# Mutating an antibody against a Shewanella YchJ family protein

The target is a YchJ family protein from Shewanella: MMNPNIDPTRPCPCCSLKTYNDCCQPLHLGVKALNPEQLMRSRFSAFYLGLFAYLIDTHHKNYLFDLTQQTLSDGPQPHWLTLDVISSNVIGDQGTVTFQAWFRDNKSNALDAIHEYSNFIKENGRWYYTDGVQKDPVYPKRNALCVCGSSKKFKQCCL

The starting antibody Fv, numbered sequentially along each chain: VH: QVQLVQSGAEVKKPGSSVKVSCKASGGTFETYAISWVRQAPGQGLEWMGRIFPLDGETNYAQKFQGRVTITADKSTSTAYMELSSLRSEDTAVYYCARLEYDIYSLLKLKEYWGQGTLVTVSS VL: DIQMTQSPSSVSASVGDRVTITCRASQGIDRALAWYQQTPGKAPKLLIYAASSLYSGVPSRFSGSGSGTDFTLTISSLQPEDFATYYCQQYYSTERTFGPGTKVDIK

Predicted structure:
Amino acid sequence: MMNPNIDPTRPCPCCSLKTYNDCCQPLHLGVKALNPEQLMRSRFSAFYLGLFAYLIDTHHKNYLFDLTQQTLSDGPQPHWLTLDVISSNVIGDQGTVTFQAWFRDNKSNALDAIHEYSNFIKENGRWYYTDGVQKDPVYPKRNALCVCGSSKKFKQCCL
Amino acid sequence: QVQLVQSGAEVKKPGSSVKVSCKASGGTFETYAISWVRQAPGQGLEWMGRIFPLDGETNYAQKFQGRVTITADKSTSTAYMELSSLRSEDTAVYYCARLEYDIYSLLKLKEYWGQGTLVTVSS
Amino acid sequence: DIQMTQSPSSVSASVGDRVTITCRASQGIDRALAWYQQTPGKAPKLLIYAASSLYSGVPSRFSGSGSGTDFTLTISSLQPEDFATYYCQQYYSTERTFGPGTKVDIK
Repeated sequence: MMNPNIDPTRPCPCCSLKTYNDCCQPLHLGVKALNPEQLMRSRFSAFYLGLFAYLIDTHHKNYLFDLTQQTLSDGPQPHWLTLDVISSNVIGDQGTVTFQAWFRDNKSNALDAIHEYSNFIKENGRWYYTDGVQKDPVYPKRNALCVCGSSKKFKQCCL
Repeated sequence: QVQLVQSGAEVKKPGSSVKVSCKASGGTFETYAISWVRQAPGQGLEWMGRIFPLDGETNYAQKFQGRVTITADKSTSTAYMELSSLRSEDTAVYYCARLEYDIYSLLKLKEYWGQGTLVTVSS
Repeated sequence: DIQMTQSPSSVSASVGDRVTITCRASQGIDRALAWYQQTPGKAPKLLIYAASSLYSGVPSRFSGSGSGTDFTLTISSLQPEDFATYYCQQYYSTERTFGPGTKVDIK
């Protein structure tokens, strides 16, 4: 059973515009991801909600080394904001997703993004995250909507 | 930025023990495993063991089981490798190493090594 | 434990040459295979993990392939800084093991 304190009708943290119970919650409860984008969205929601066992279970074993859920829970916890999925592609059992995951640093409160081209593989009918290539963040223009989800202009909110 | 700084070179007699230290700075000491690897002169790399400082769990290579003890002191952010019953073939550079994951890059791997500690075993 | 072998033990090559190094495990290790580079007097550096994934900052002239028991490291066009010793390492088992190394020397 997942954390009982998570409201299943809340907006899904992955920014899909669905509720949690209609988006990422089934995956957190054991439903297999249909494609790499769905898996990546569910992993962002897991980071957001602190579901560290899910992150370990969906990370391919050959890319884990010594990482454990205890390692994640004891590590720094960024203030996650929003997820912007830019593109995805699937060829056979290989997949990719490009995204920007926005956050504020715990110490500096600086706005930043993980801009990543992430790789996924399907093994025994299940998709797994493997690794990714980091890119520089692409910040919104001053008059564009803020990445915090407030519906304010970037210049009047998080700039 | 993580740095691993090891204790200085040592000269030891056969049959004695050596204890090499590895002090970690930056990051969180207790979160990630610290491994020990040695390299005899002109030879390859040899994995000795590791410790998870959070709970003290250790794993040793079978070759060193019974002679190696790896410990960690959270209060000083220092790991130790002790090798007993030294022989001349234990002459080597001893390295500590650490793999960390950067949550700000959704678990991007980061690898760090100490500078190495030469242990010479001679009569 | 899982024994690792490498071939060749050494190779003489010129800048611009393509260099291929092989690594073999005594049992299947899936893709849990790393490649390390070491220059004399320095600690090893991770090049490749999961058989084929480049570690951050590693030039694209390095590539890895293989799964199961047989693995290959390729340097597509050797550069002066690539003259070093290369080790494979399995991390499939808790007890990690390294290969014996392949020295790449200037011809």

All structures and binding effects described here are predicted by computation, not measured.

## Heavy-chain leucine 54 to phenylalanine

Q: The starting design is the first reference, and has no reliably modelled position on the target. What happens when CDR-H2 Leu54 becomes a larger, aromatic phenylalanine?

A: The mutant ranks about level, so the reference stays. Its placement is also uncertain.

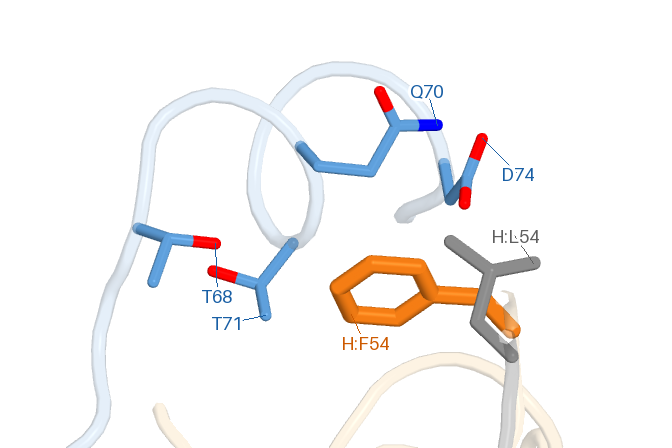
Heavy-chain leucine 54 (gray) to phenylalanine (orange), with target Thr68, Gln70, Thr71 and Asp74 (blue). Each close-up shows one of several predicted models, with close polar atoms joined by dashes; only those that persist from model to model count as bonds in the text.

## Light-chain serine 53 to asparagine

Q: What comes of exchanging this small CDR-L2 hydroxyl for a longer amide?

A: It scores below the reference. Neither design docks convincingly, so contacts cannot say why.

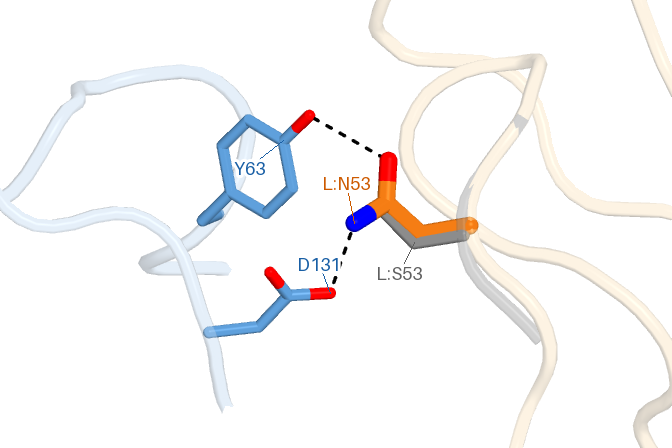
Light-chain serine 53 to asparagine, with target Tyr63 and Asp131.

## Light-chain tyrosine 91 to asparagine

Q: How does a small polar side chain fare in place of this CDR-L3 aromatic ring?

A: It ranks worse, again without a dependable interface to interpret.

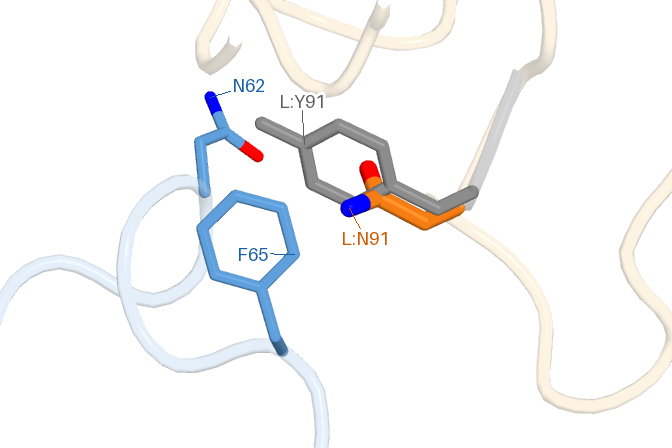
Light-chain tyrosine 91 to asparagine, with target Asn62 and Phe65.

## Heavy-chain leucine 54 to isoleucine and leucine 106 to threonine; light-chain aspartate 30 to asparagine and alanine 32 to isoleucine

Q: This step reshapes a CDR-H2 side chain, makes CDR-H3 more polar, and removes charge while adding bulk in CDR-L1. What is the combined effect?

A: The combination scores below the reference. Its placement is unresolved, and no single mutation can be blamed.

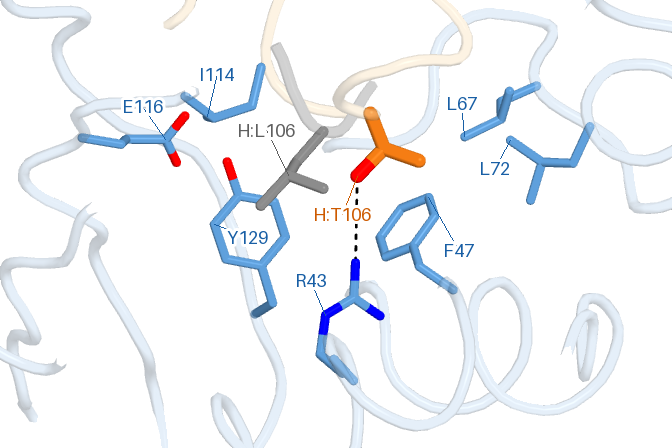
Heavy-chain leucine 106 to threonine, with target residues including Phe47, Ile114 and Glu116.

## Light-chain alanine 50 to serine

Q: What does adding a hydroxyl at this CDR-L2 position do?

A: The design ranks worse, for reasons the uncertain structure leaves open.

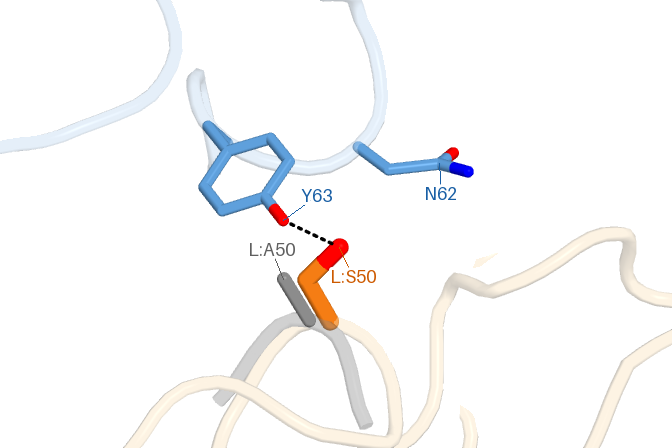
Light-chain alanine 50 to serine, with target Asn62 and Tyr63.

## Light-chain tyrosine 91 to leucine

Q: What if CDR-L3 Tyr91 becomes hydrophobic leucine?

A: Like asparagine, leucine scores below tyrosine. The ring may matter, though no trustworthy contacts confirm it at this step.

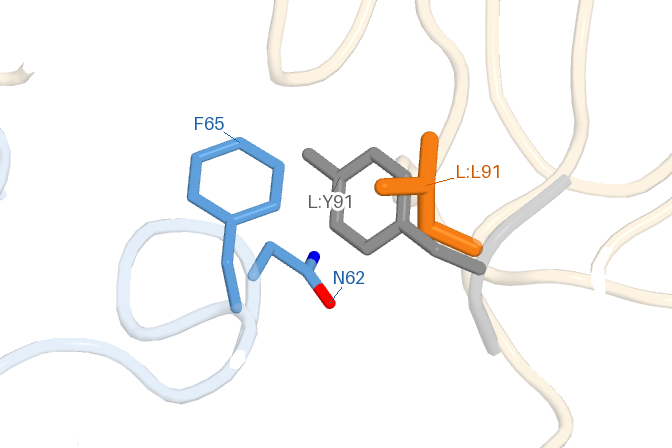
Light-chain tyrosine 91 to leucine, with target Asn62 and Phe65.

## Heavy-chain threonine 31 to isoleucine

Q: CDR-H1 Thr31 has no established partner. What follows when it becomes similarly branched but nonpolar isoleucine?

A: The mutant ranks better and becomes the reference. The antibody now takes a credible position, with Ile31 against target Asp74. The added nonpolar surface may help seat the loop.

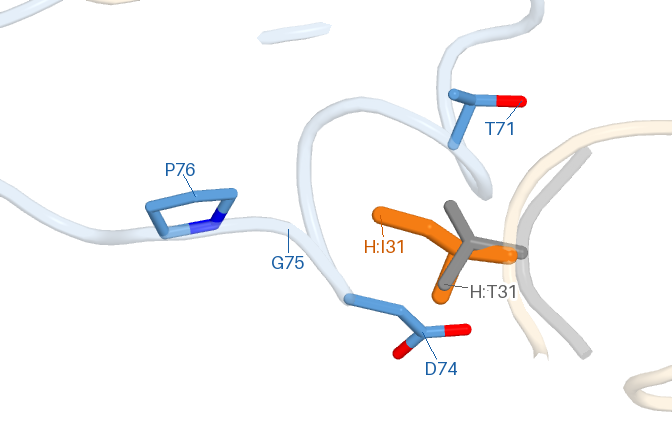
Heavy-chain threonine 31 to isoleucine, with target Thr71, Asp74, Gly75 and Pro76.

## Heavy-chain tyrosine 104 to arginine

Q: CDR-H3 Tyr104 rests on target Pro76, Pro78 and Phe103 and hydrogen-bonds to Asp105 and Asn106. How does arginine compare?

A: It scores below the reference. Arg104 forms a salt bridge with target Asp105 but gives up the ring's packing, and heavy-chain Tyr101 loses its hydrogen bond to the target Phe65 backbone. A flat ring probably suits this proline-rich patch better than a flexible, charged chain.

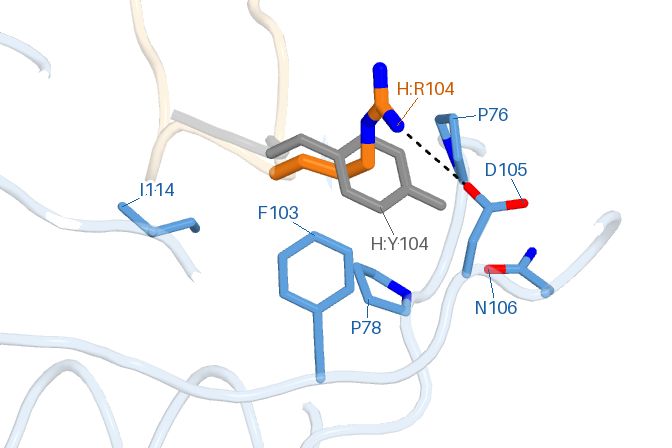
Heavy-chain tyrosine 104 to arginine, with target Pro76, Pro78, Phe103 and Asp105.

## Heavy-chain leucine 106 to phenylalanine

Q: CDR-H3 Leu106 sits among target Phe47, Trp80, Phe99 and Ile114. What does a bulkier aromatic residue do there?

A: It scores above the reference and is carried forward. Phe106 keeps those neighbours and also reaches target Met40 and Ala101, suggesting that it fills this hydrophobic pocket more completely.

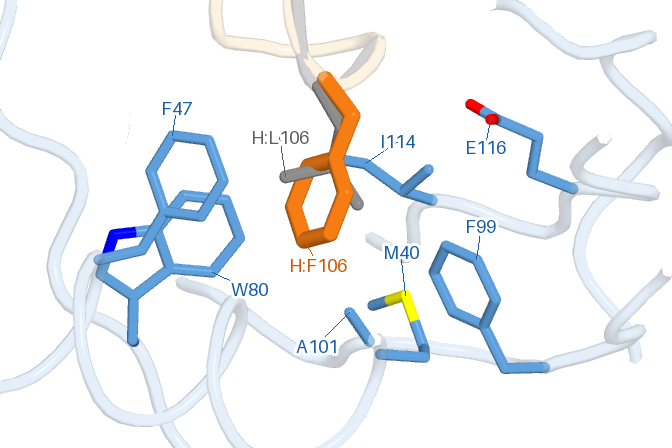
Heavy-chain leucine 106 to phenylalanine, with target Met40, Phe47, Trp80, Phe99, Ala101 and Ile114.

## Heavy-chain tyrosine 101 to isoleucine

Q: CDR-H3 Tyr101 lies against target Leu64, Phe65 and Leu67, hydrogen-bonding to the backbone of Leu64 and Phe65. How does isoleucine fare?

A: It ranks worse. Ile101 still touches target Leu64 and Leu67, but the hydrogen bonds and Phe65 contact disappear. Nearby loop residues lose packing against target Leu72, Pro78 and Asp105, so the branched side chain may distort the loop.

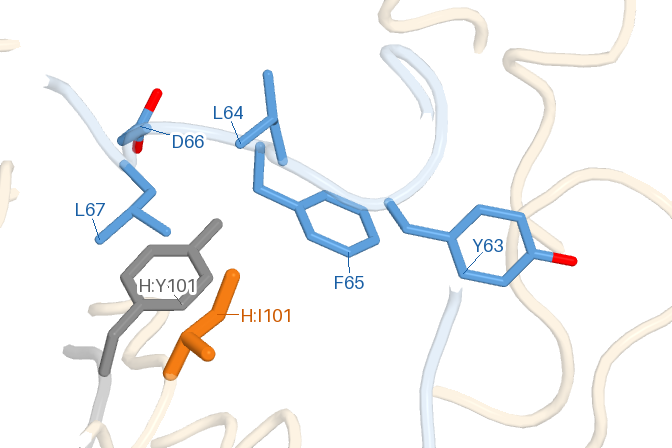
Heavy-chain tyrosine 101 to isoleucine, with target Leu64, Phe65 and Leu67.

## Light-chain arginine 96 to leucine

Q: CDR-L3 Arg96 forms a salt bridge with target Asp66. What happens with uncharged leucine?

A: The design ranks far worse and can no longer be placed reliably on the target. The charge pair appears to be an anchor.

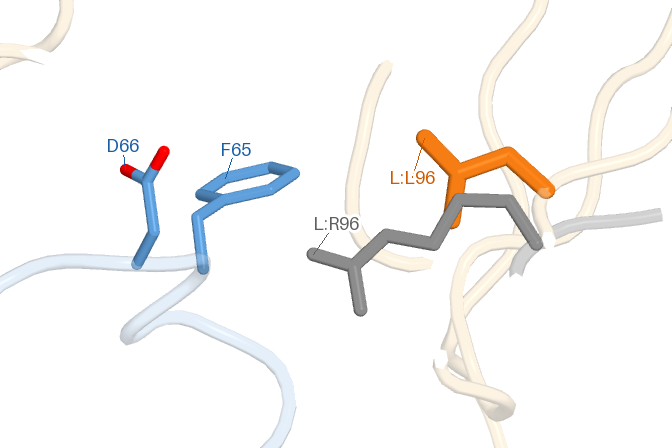
Light-chain arginine 96 to leucine, with target Phe65 and Asp66.

## Heavy-chain leucine 99 to isoleucine

Q: CDR-H3 Leu99 touches target Phe65. What does moving its branch point do?

A: The design scores about the same, and the reference keeps leucine. Ile99 also meets target Phe65, although heavy-chain Tyr101 stops packing there. Either hydrophobic shape seems adequate.

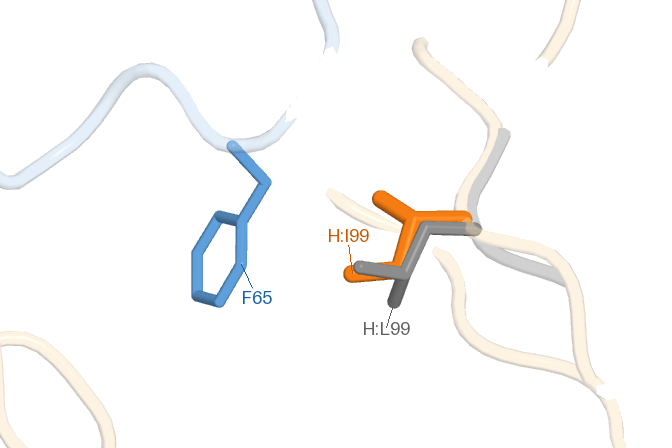
Heavy-chain leucine 99 to isoleucine, with target Phe65.

## Heavy-chain phenylalanine 29 to tyrosine, tyrosine 101 to glycine, lysine 108 to asparagine and leucine 109 to isoleucine

Q: CDR-H1 Phe29 has no consistent target contact. In CDR-H3, Tyr101 engages target Leu64, Phe65 and Leu67, Lys108 grazes target Gly132, Val133 and Gln134, and Leu109 meets target Phe65. What happens when all change together?

A: The result ranks far better and becomes the reference. Asn108 hydrogen-bonds to target Glu116, Tyr129 and the Gly132 backbone, and nestles against Asp131 and Gly132. Gly101 only brushes target Leu67, Ile109 retains the Phe65 contact, and Tyr29 still lacks a steady partner.

Elsewhere, heavy-chain Leu54 reaches target Asp74 and heavy-chain Ile103 reaches target Trp80. Heavy-chain Tyr104 stops packing against target Asp105, while heavy-chain Ser105 and light-chain Ser53 lose hydrogen bonds to target Gln134 and Asp131, respectively. Asparagine's compact amide, both donor and acceptor, plausibly suits its polar surroundings, but this step isolates no mutation.

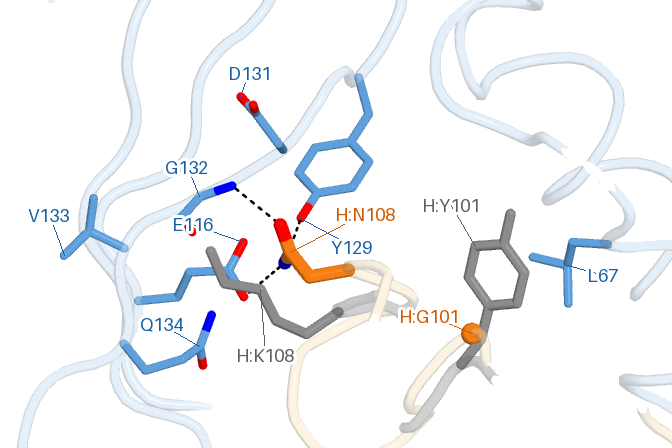
Heavy-chain lysine 108 to asparagine and tyrosine 101 to glycine, with target Leu67, Glu116, Tyr129, Asp131 and Gly132.

## Heavy-chain glycine 101 to tyrosine

Q: Gly101 makes only glancing contact with target Leu67. What does restoring tyrosine alone do?

A: It scores below the reference, so glycine stays. Yet Tyr101 packs against target Asp66 and Leu67 and hydrogen-bonds to their backbone and that of Leu64, while heavy-chain Phe106 gains a backbone hydrogen bond to target Tyr129. These gains do not explain the outcome. Perhaps glycine lets this version of the loop relax, while tyrosine's hydrogen bonds partly offset a cost of bulk that isoleucine cannot.

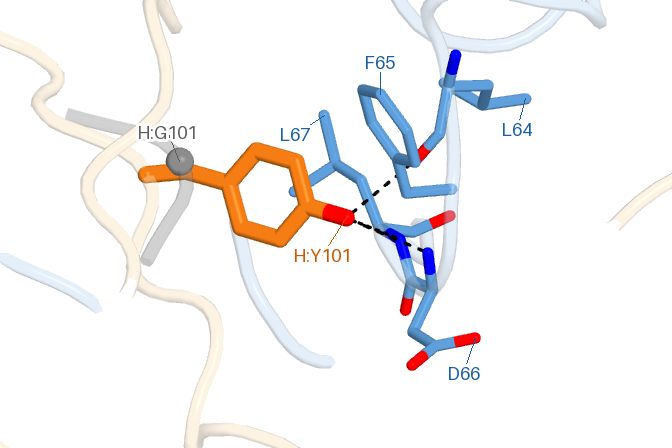
Heavy-chain glycine 101 to tyrosine, with target Leu64, Phe65, Asp66 and Leu67.

## Light-chain arginine 31 to threonine

Q: CDR-L1 Arg31 makes a salt bridge with target Glu123. How does short, neutral threonine compare?

A: It scores far below the reference. Thr31 hydrogen-bonds to target Asn62, and heavy-chain Tyr104 picks up target Ile114, but the salt bridge is gone and heavy-chain Ile103 leaves target Phe47, Pro78 and Trp80. The charge pair probably helps orient the whole antibody.

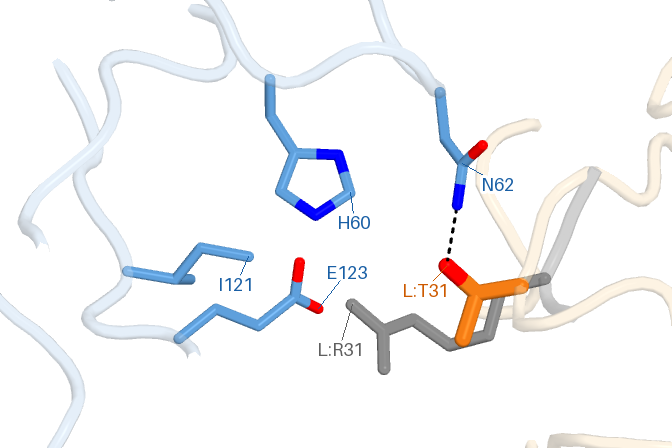
Light-chain arginine 31 to threonine, with target His60, Asn62, Ile121 and Glu123.

## The resulting design

The best design combines heavy-chain Tyr29, Ile31, Gly101, Phe106, Asn108 and Ile109 with the original light chain. It ranks far better than the start, and its interface is confidently predicted.

Its sequence: VH: QVQLVQSGAEVKKPGSSVKVSCKASGGTYEIYAISWVRQAPGQGLEWMGRIFPLDGETNYAQKFQGRVTITADKSTSTAYMELSSLRSEDTAVYYCARLEGDIYSFLNIKEYWGQGTLVTVSS VL: DIQMTQSPSSVSASVGDRVTITCRASQGIDRALAWYQQTPGKAPKLLIYAASSLYSGVPSRFSGSGSGTDFTLTISSLQPEDFATYYCQQYYSTERTFGPGTKVDIK

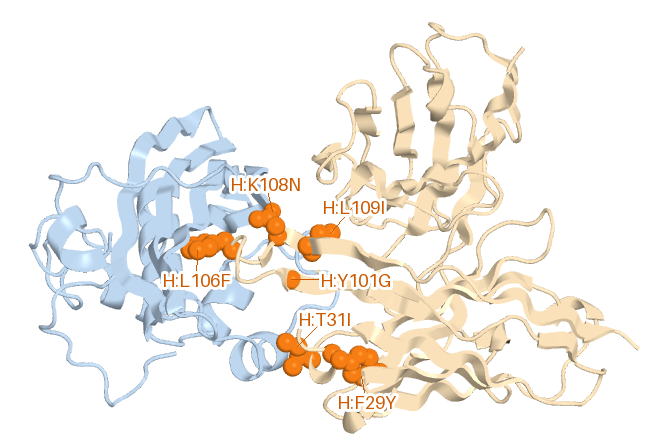
The final complex, with the target pale blue, the antibody pale orange and the changed side chains as orange spheres.

## What this target wants from a binder

The predictions favor a largely hydrophobic heavy-chain CDR-H3: Phe106 in the target pocket around Phe47, Trp80 and Phe99, flanked by Ile103 and Leu107, with aromatic Tyr104 against target Pro76 and Pro78. Aliphatic heavy-chain residues 99 and 109 cover target Phe65, and nonpolar heavy-chain Ile31 meets target Thr71 and Asp74. Within the final loop, glycine is preferred to tyrosine at 101, and Asn108 supplies hydrogen bonds, though its separate contribution is untested.

On the light chain, the predictions favor positive Arg31 and Arg96 opposite target Glu123 and Asp66. They also favor keeping Tyr91 against target Asn62 and Phe65, and small Ala50 and Ser53 beside target Tyr63. They argue against removing those salt bridges, trading aromatic packing for a new charge pair, or assuming that extra contacts always mean stronger predicted binding.